Engineer: The target is the fluoroacetyl-CoA-specific thioesterase-like domain-containing protein from Dialister micraerophilus.
Target sequence: MNLKTGLNATSTFKIKSTETAKFIKSGSLPVLATPVLCAYIEETCVKASENHLPKGFTTVGFHIELDHIAPSAVNSEISVVAKLIHVDGKKLEFEAIAKEKTKTIGHAKHLRMIVNKEKFISKLSNK
Starting binder, the first incumbent: EKLVIELTEEDAKRIVRNADEKREEFGDDIEVVELISKNGERKRVEFEGEDDFDKFVEEAKEFYA

The predicted pose of the binder on its target:
Amino acid sequence: MNLKTGLNATSTFKIKSTETAKFIKSGSLPVLATPVLCAYIEETCVKASENHLPKGFTTVGFHIELDHIAPSAVNSEISVVAKLIHVDGKKLEFEAIAKEKTKTIGHAKHLRMIVNKEKFISKLSNK
Amino acid sequence: EKLVIELTEEDAKRIVRNADEKREEFGDDIEVVELISKNGERKRVEFEGEDDFDKFVEEAKEFYA
Repeated sequence: MNLKTGLNATSTFKIKSTETAKFIKSGSLPVLATPVLCAYIEETCVKASENHLPKGFTTVGFHIELDHIAPSAVNSEISVVAKLIHVDGKKLEFEAIAKEKTKTIGHAKHLRMIVNKEKFISKLSNK
Repeated sequence: EKLVIELTEEDAKRIVRNADEKREEFGDDIEVVELISKNGERKRVEFEGEDDFDKFVEEAKEFYA
């Protein structure tokens, strides 16, 4: 299967009490934490591309630009749509939109690199 | 375990324009590139060695000419 522009995915997430800014210490209020919304977006970008990589390959995130423009409460449902909009060799550019029902709560650009799993992990070794 | 990417005309031309920066990033794990024109025409470019990026650049220039 080929990596190509237009690959997309949709995910839904129900906000857990463990995913608030208060709980993870990224803020003081019991609302969806911005880093958690980044995680939802990354997961959806992986979903959009994972089945188009051969075994032994994955993607790693290395840049995200997120505008988190509306708060969301615990137990609210968030939908994320991600689309691969550019392929630049091994660099993949994704666009993502997050919504609560019809309300946009965030939008992002996200960059991931295609990597060989074994090679990538071996670079962490101090041998 | 063949990594194959499909490039739109826009993405392929961008890589060619920035060839000096893209050379080391492009060919290490990528074995096949499918070039796609705005008309939907396709050309397959296979990589075999160190000069394969230059082959890609030449093939892309010809294909999109």
Every structure and every binding outcome here is a computer prediction from modelled target-binder complexes; nothing has been measured. First candidate: tell me if Glu10Leu compromises binding.

Analyst: It doesn't; predicted binding stays about the same, and the incumbent stands. Glu10 is on the binder's first helix and only grazes the target's His86. Leu10 does the same. With so little contact at stake, swapping a charged side chain for a greasy one probably has little to act on.

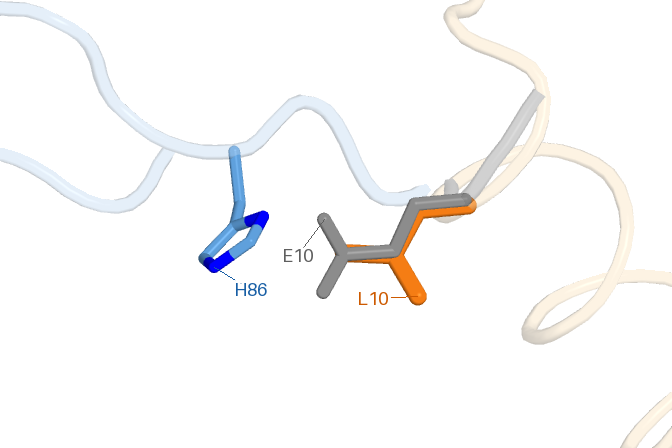
Close-up of Glu10Leu beside the target's His86, with the old side chain in gray, the new one in orange and the target's residues in blue. In every panel, a dashed line is a polar contact in that particular model; the text counts only contacts that most of the models share.

Engineer: Quick sanity check on Ile5Tyr: gain, loss, or wash?

Analyst: Loss, and a large one by prediction, so the incumbent stays. Ile5, on the binder's first strand, lies against the target's Leu3, Val87 and Gly89. With Tyr5 the model no longer settles on a placement it trusts, so there are no new contacts to read. The likely problem is size and polarity: tyrosine is bulkier than isoleucine and carries a hydroxyl into a mostly greasy spot.

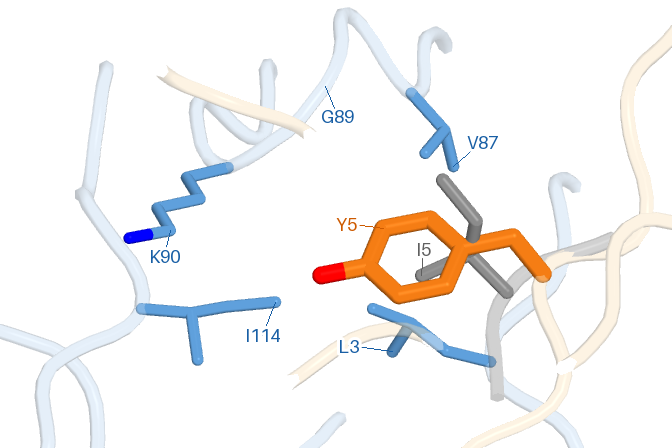
Close-up of Ile5Tyr with the target's Leu3, Val87, Gly89, Lys90 and Ile114.

Engineer: True or false: relative to the incumbent, Leu7Lys/Phe26Leu would favor binding to the target.

Analyst: False; it is predicted to disfavor binding, heavily, and is dropped. Leu7, on the first strand, rests against the target's Val87, while Phe26, on the second helix, covers the target's Gly89. The modelled complex loses its reliable arrangement when both change. A charged lysine is a poor partner for a valine, which may be part of the trouble, but the pair was tested together and neither mutation can be blamed alone.

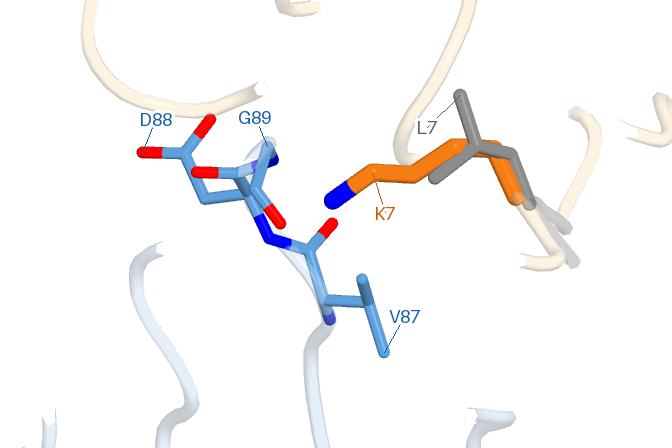
Close-up of Leu7Lys, laid onto the earlier design's pose, near the target's Val87, Asp88 and Gly89.

Engineer: Does Glu6Trp/Ile30Tyr weaken or strengthen binding to the target?

Analyst: Weakens, by a large predicted margin; the incumbent is unchanged. Glu6 is on the first strand, where it hydrogen-bonds to the target's Asn2, sits against Asn2 and Lys4, and pairs backbone to backbone with the target's Leu3. Ile30, in a loop, touches the target's Gly89 and Lys90. The candidate yields no dependable docked structure. Tryptophan cannot replace glutamate's negative charge near Lys4, a plausible cost, though Ile30Tyr may share the blame.

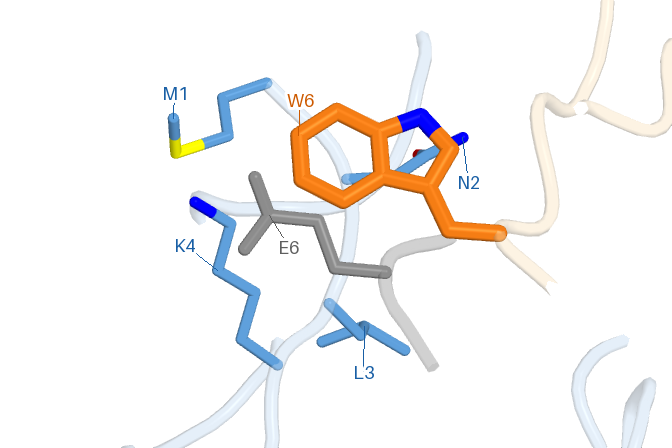
Close-up of Glu6Trp with the target's Met1, Asn2, Leu3 and Lys4.

Engineer: Tell me if Glu6Gln/Phe26His compromises binding.

Analyst: Yes, the predictions have it badly compromised, and the incumbent stays. Glu6 has the same contacts with the target's Asn2, Leu3 and Lys4 as before, and Phe26 still covers Gly89. Again the model finds no placement worth trusting. Glutamine is close to glutamate in size but neutral, so lost charge near Lys4 may matter; histidine is also smaller and more polar than phenylalanine. The test doesn't separate the two.

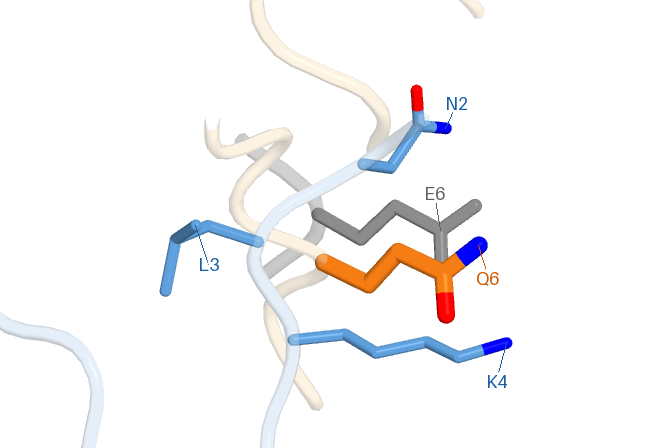
Close-up of Glu6Gln, laid onto the earlier design's pose, with the target's Asn2, Leu3 and Lys4.

Engineer: Quick sanity check on Arg14Asn/Phe26Val: gain, loss, or wash?

Analyst: Loss, a plain one by prediction, and the incumbent stays. This time the complex holds together well enough to compare. Arg14, on the first helix, forms a salt bridge with the target's Asp88; Asn14 merely grazes it. Val26 keeps only a trace of Phe26's contact with Gly89. Both replacements are smaller, and asparagine has no charge to offer Asp88, which probably explains the thinner interface. How the loss divides between them is unknown.

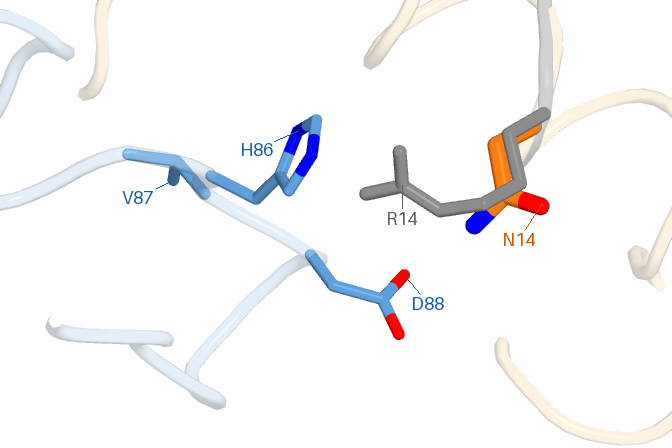
Close-up of Arg14Asn near the target's His86, Val87 and Asp88.

Engineer: True or false: relative to the incumbent, Ile5Gln/Glu10Asp would favor binding to the target.

Analyst: False; binding is predicted to be weaker, so the candidate is set aside. Gln5 still touches the target's Val87, and its side chain gains a hydrogen bond to the backbone of Gly89, but Ile5's contact with the target's Leu3 disappears. Asp10 loses even the faint touch on His86. Elsewhere, the binder's Asp29 gains contact with Lys90. Polar glutamine is probably a weaker match than isoleucine for this greasy patch, even with the added hydrogen bond.

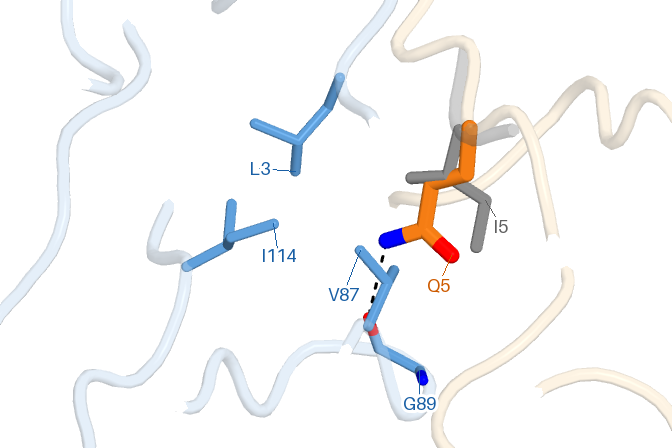
Close-up of Ile5Gln with the target's Leu3, Val87, Gly89 and Ile114.

Engineer: Does Glu25Gln weaken or strengthen binding to the target?

Analyst: Strengthens, according to the predictions, and Gln25 is carried forward in the new incumbent. Glu25, on the second helix, forms a salt bridge with the target's Lys91. Gln25 gives that up, but its side chain hydrogen-bonds to the backbone of Asp88, its backbone pairs with that of Lys90, and it lies against Lys91 and Met113. One charge pair is exchanged for a broader set of contacts, which likely accounts for the gain.

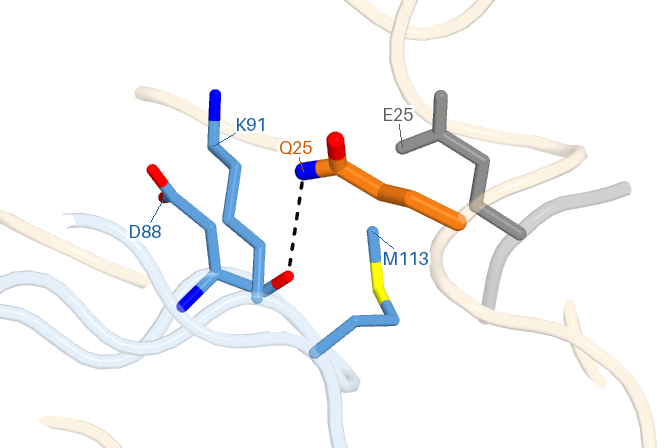
Close-up of Glu25Gln with the target's Asp88, Lys91 and Met113.

Engineer: Tell me if Lys22Ser/Gln25Phe compromises binding.

Analyst: It doesn't; it is predicted to strengthen it, and both mutations are carried forward. Lys22, on the second helix, has a salt bridge with the target's Asp88 but sits close to the like-charged Lys91. Ser22 keeps a hydrogen bond to Asp88 without that repulsion. Phe25 loses glutamine's side-chain hydrogen bond, yet lies against Asp88, Lys91 and Met113 and keeps the backbone pairing with Lys90. There are side effects: Arg14 trades its salt bridge with Asp88 for a hydrogen bond to His86, and Ile5 loses Val87. Relief of the charge clash may help, but the two mutations share the credit.

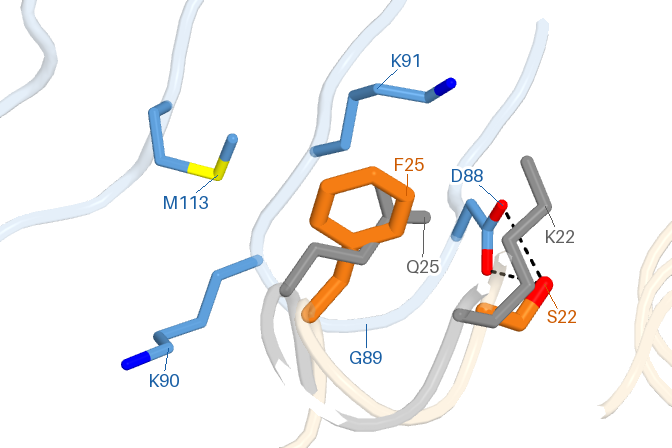
Close-up of Lys22Ser and Gln25Phe with the target's Asp88, Gly89, Lys90, Lys91 and Met113.

Engineer: Quick sanity check on Leu7Lys/Glu10Ala: gain, loss, or wash?

Analyst: Loss, and the predicted drop is large; the incumbent stays. Leu7 still rests against the target's Val87, and Glu10 still grazes His86. The candidate gives no reliable bound arrangement. This is Leu7Lys with a different partner and the same result, which raises suspicion that a charge is unwelcome beside Val87, without isolating it.

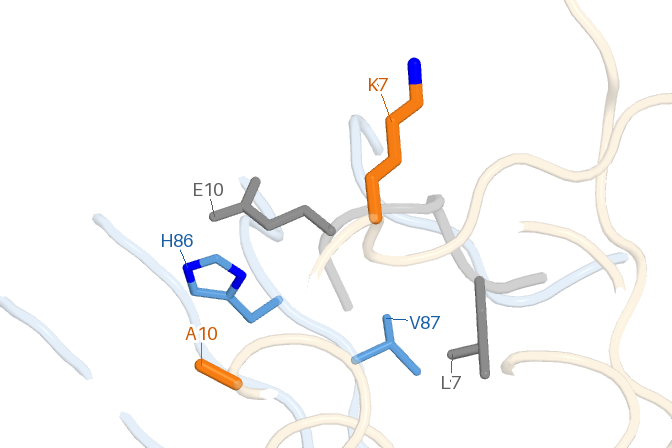
Close-up of Leu7Lys and Glu10Ala, laid onto the earlier design's pose, near the target's His86 and Val87.

Engineer: True or false: relative to the incumbent, Leu3Ala/Leu7Phe would favor binding to the target.

Analyst: False; it is predicted to disfavor binding strongly, and nothing is carried forward. The binder's Leu3, on the first strand, reaches the target's Pro54, Phe57, Lys90 and Ile114, while Leu7 touches Val87. The model can't place this candidate with confidence. Alanine is probably too small to cover what leucine covers, but Leu7Phe came along with it, so the cause stays open.

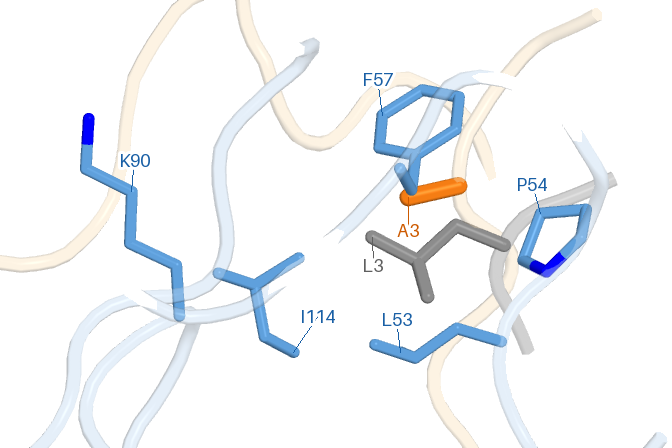
Close-up of Leu3Ala with the target's Leu53, Pro54, Phe57, Lys90 and Ile114.

Engineer: Does Leu3Gly weaken or strengthen binding to the target?

Analyst: Weakens, with a large predicted loss, so the incumbent holds. Here the mutation stands alone, and the result points squarely at position 3. Leu3's contacts with the target's Pro54, Phe57, Lys90 and Ile114 are at stake, and the modelled complex doesn't survive in any trusted form. Glycine has no side chain to cover that greasy surface, the likeliest reason.

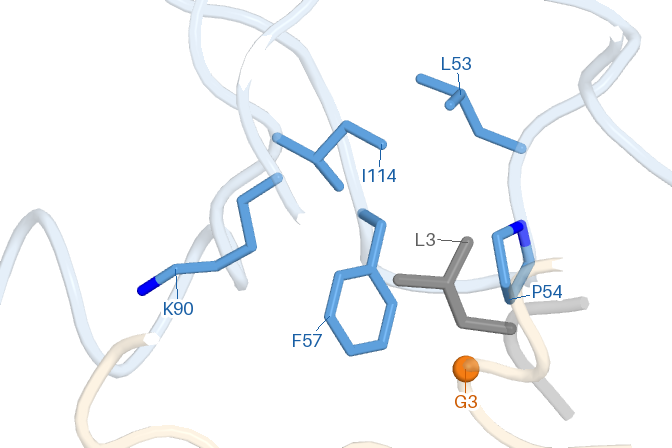
Close-up of Leu3Gly with the target's Leu53, Pro54, Phe57, Lys90 and Ile114.

Engineer: Tell me if Val4Tyr/Ile36Val compromises binding.

Analyst: No; binding is predicted to improve, and both mutations join the incumbent. The contacts don't explain why. Val4, on the first strand, touches the target's Asn2 and pairs backbone to backbone with the target's Leu3; Tyr4 keeps the pairing but loses the Asn2 contact. The binder's Glu6 also loses its contact with Asn2. Residue 36, on the second strand, has no steady contact with the target before or after.

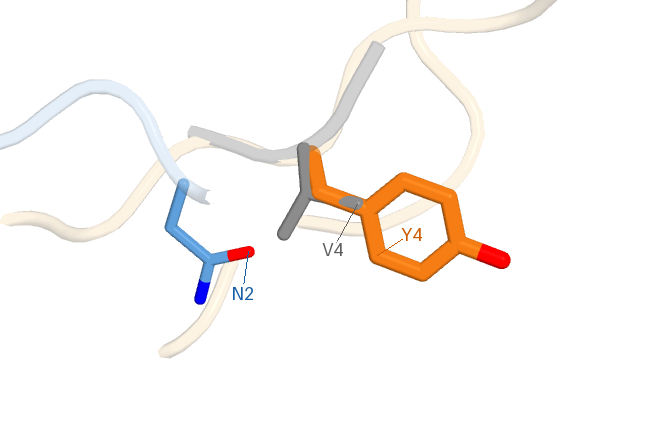
Close-up of Val4Tyr near the target's Asn2.

Engineer: Quick sanity check on Ser22Asn/Phe25Gln: gain, loss, or wash?

Analyst: Loss, a large one by prediction, and the incumbent stays. Asn22 loses Ser22's hydrogen bond to the target's Asp88. Gln25 keeps Met113 but loses Asp88, Lys91 and the backbone pairing with Lys90. The damage spreads: the binder's Leu3 loses Phe57, Arg14 loses its packing against His86, and Phe26 loses Gly89, against one gain, Asp11 touching Val87. Giving up phenylalanine's greasy bulk probably hurts, though Ser22Asn may contribute.

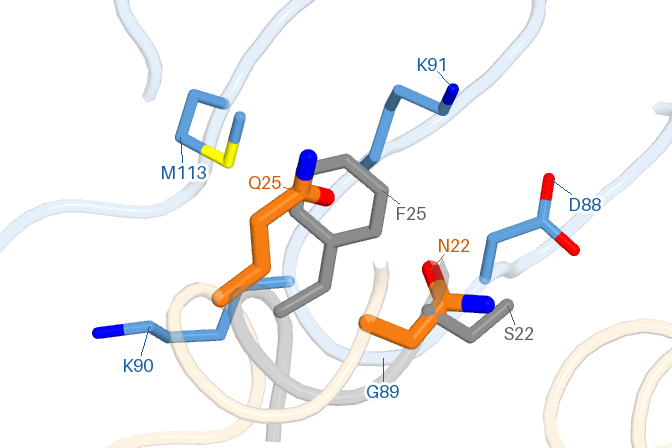
Close-up of Ser22Asn and Phe25Gln with the target's Asp88, Gly89, Lys90, Lys91 and Met113.

Engineer: True or false: relative to the incumbent, Glu1Arg/Asp29Gln would favor binding to the target.

Analyst: False; a large predicted loss, and the candidate is dropped. Asp29, in a loop, lies against the target's Phe57 and forms salt bridges with Lys90 and Lys119. Gln29 keeps only Phe57. At the binder's start, Glu1 grazes Pro54 and Phe57, while Arg1 grazes Lys55 and Phe57. Both mutations remove negative charge near a lysine-rich part of the target, a reasonable explanation, with the lost salt bridges the most visible change.

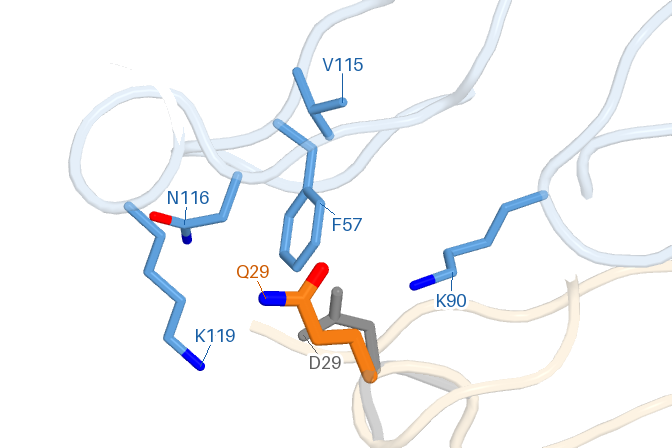
Close-up of Asp29Gln with the target's Phe57, Lys90, Val115, Asn116 and Lys119.

Engineer: Does Arg14Asn/Phe26Val, now on the updated incumbent, weaken or strengthen binding to the target?

Analyst: Weakens, plainly, in the predictions, as the same pair did on the starting design. Arg14 now hydrogen-bonds to the target's His86 and lies against it; Asn14 has no steady contact. Val26 only grazes Gly89, and the binder's Ile30 loses Gly89 too. New contacts from Asp11 to Val87 and from Asp28's backbone to Lys90 evidently don't compensate. Smaller side chains at both positions probably leave the surface less covered. The incumbent is unchanged.

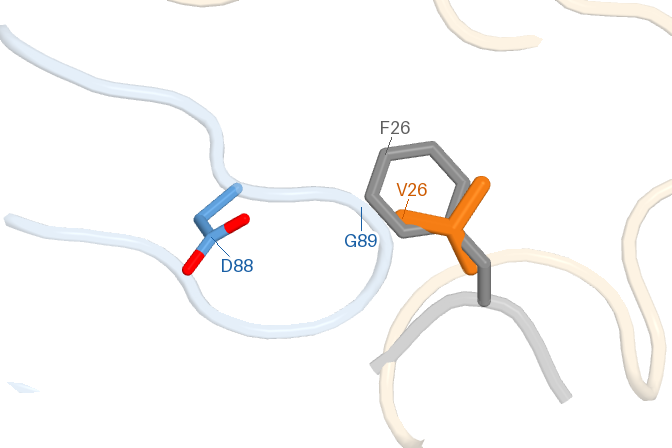
Close-up of Phe26Val near the target's Asp88 and Gly89.

Engineer: Tell me if Glu1Gly/Phe25Leu compromises binding.

Analyst: It doesn't; predicted binding gets stronger, and both mutations are carried forward. Leu25 keeps every contact Phe25 had: the target's Asp88, Lys91 and Met113, plus the backbone pairing with Lys90. Gly1 grazes Pro54 and Phe57 just as Glu1 did. The visible gains are elsewhere, with the binder's Ile5 regaining Val87 and Asp29 adding contact with Lys90. Why these mutations would produce them isn't clear from the contacts.

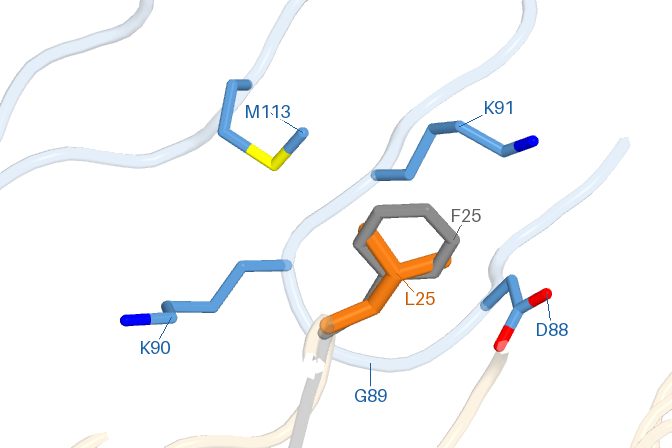
Close-up of Phe25Leu with the target's Asp88, Gly89, Lys90, Lys91 and Met113.

Engineer: Quick sanity check on Thr8Val/Glu10Leu: gain, loss, or wash?

Analyst: Loss, again large by prediction, and the incumbent stays. Thr8, in a loop, touches the target's Thr5, and Glu10 grazes His86. The model finds no convincing placement for the candidate. Glu10Leu alone was neutral on the starting design, so suspicion falls on Thr8Val, where a hydroxyl is lost. The background has changed since then, so that remains an inference.

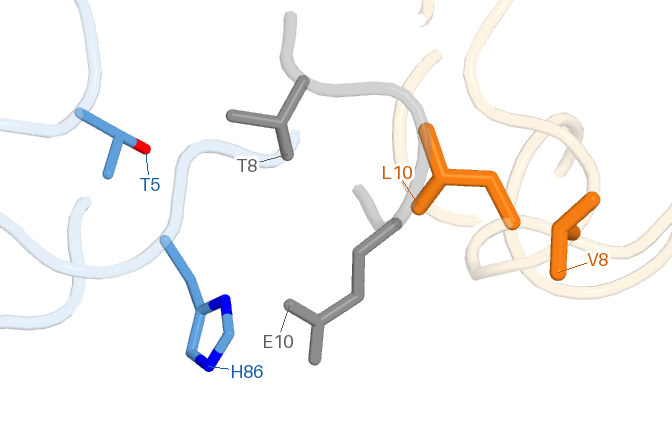
Close-up of Thr8Val and Glu10Leu, laid onto the earlier design's pose, near the target's Thr5 and His86.

Engineer: Which design is the overall best, then?

Analyst: The incumbent after Glu1Gly/Phe25Leu. Relative to the starting design it carries Glu1Gly, Val4Tyr, Lys22Ser, Glu25Leu and Ile36Val, and its predicted binding is far better.
Final binder: GKLYIELTEEDAKRIVRNADESRELFGDDIEVVELVSKNGERKRVEFEGEDDFDKFVEEAKEFYA

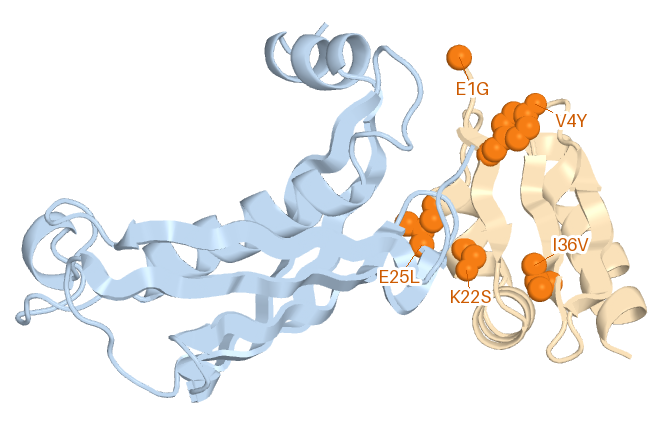
The whole final complex, with the target in pale blue, the binder in pale orange and the side chains that differ from the start as orange spheres.

Engineer: What does this target want from a binder?

Analyst: The predictions favor a greasy first strand. Position 3 needs a large aliphatic side chain against the target's Pro54, Phe57 and Ile114; glycine alone is enough to ruin the model. Position 5 favors isoleucine near Val87 and Gly89: tyrosine fails alone, and glutamine loses alongside another mutation. Leucine at 7 looks worth keeping, since lysine and phenylalanine both fail there, though always in company.

On the second helix, position 25 does best with a greasy side chain against Met113 and Lys91. Glutamine improves on glutamate, but phenylalanine and then leucine appear in still better designs, each arriving with a partner. Serine at 22 suits Asp88 in those designs. Phenylalanine at 26 is the safer choice over Gly89, as every smaller replacement tried sits in a losing pair.

Charge matters at the edges. Keep a negative residue at 29 for Lys90 and Lys119, and probably glutamate at 6 near Lys4. Arginine at 14 looks useful, but its partner shifts between Asp88 and His86, and the final model shows no steady contact for it. Position 10 seems tolerant by itself, and tyrosine at 4 is favored for reasons the contacts don't show.

Above all, avoid shrinking position 3, putting polar or bulky aromatic groups at 5, or neutralizing 29. Where mutations were paired, test them singly before trusting the lesson.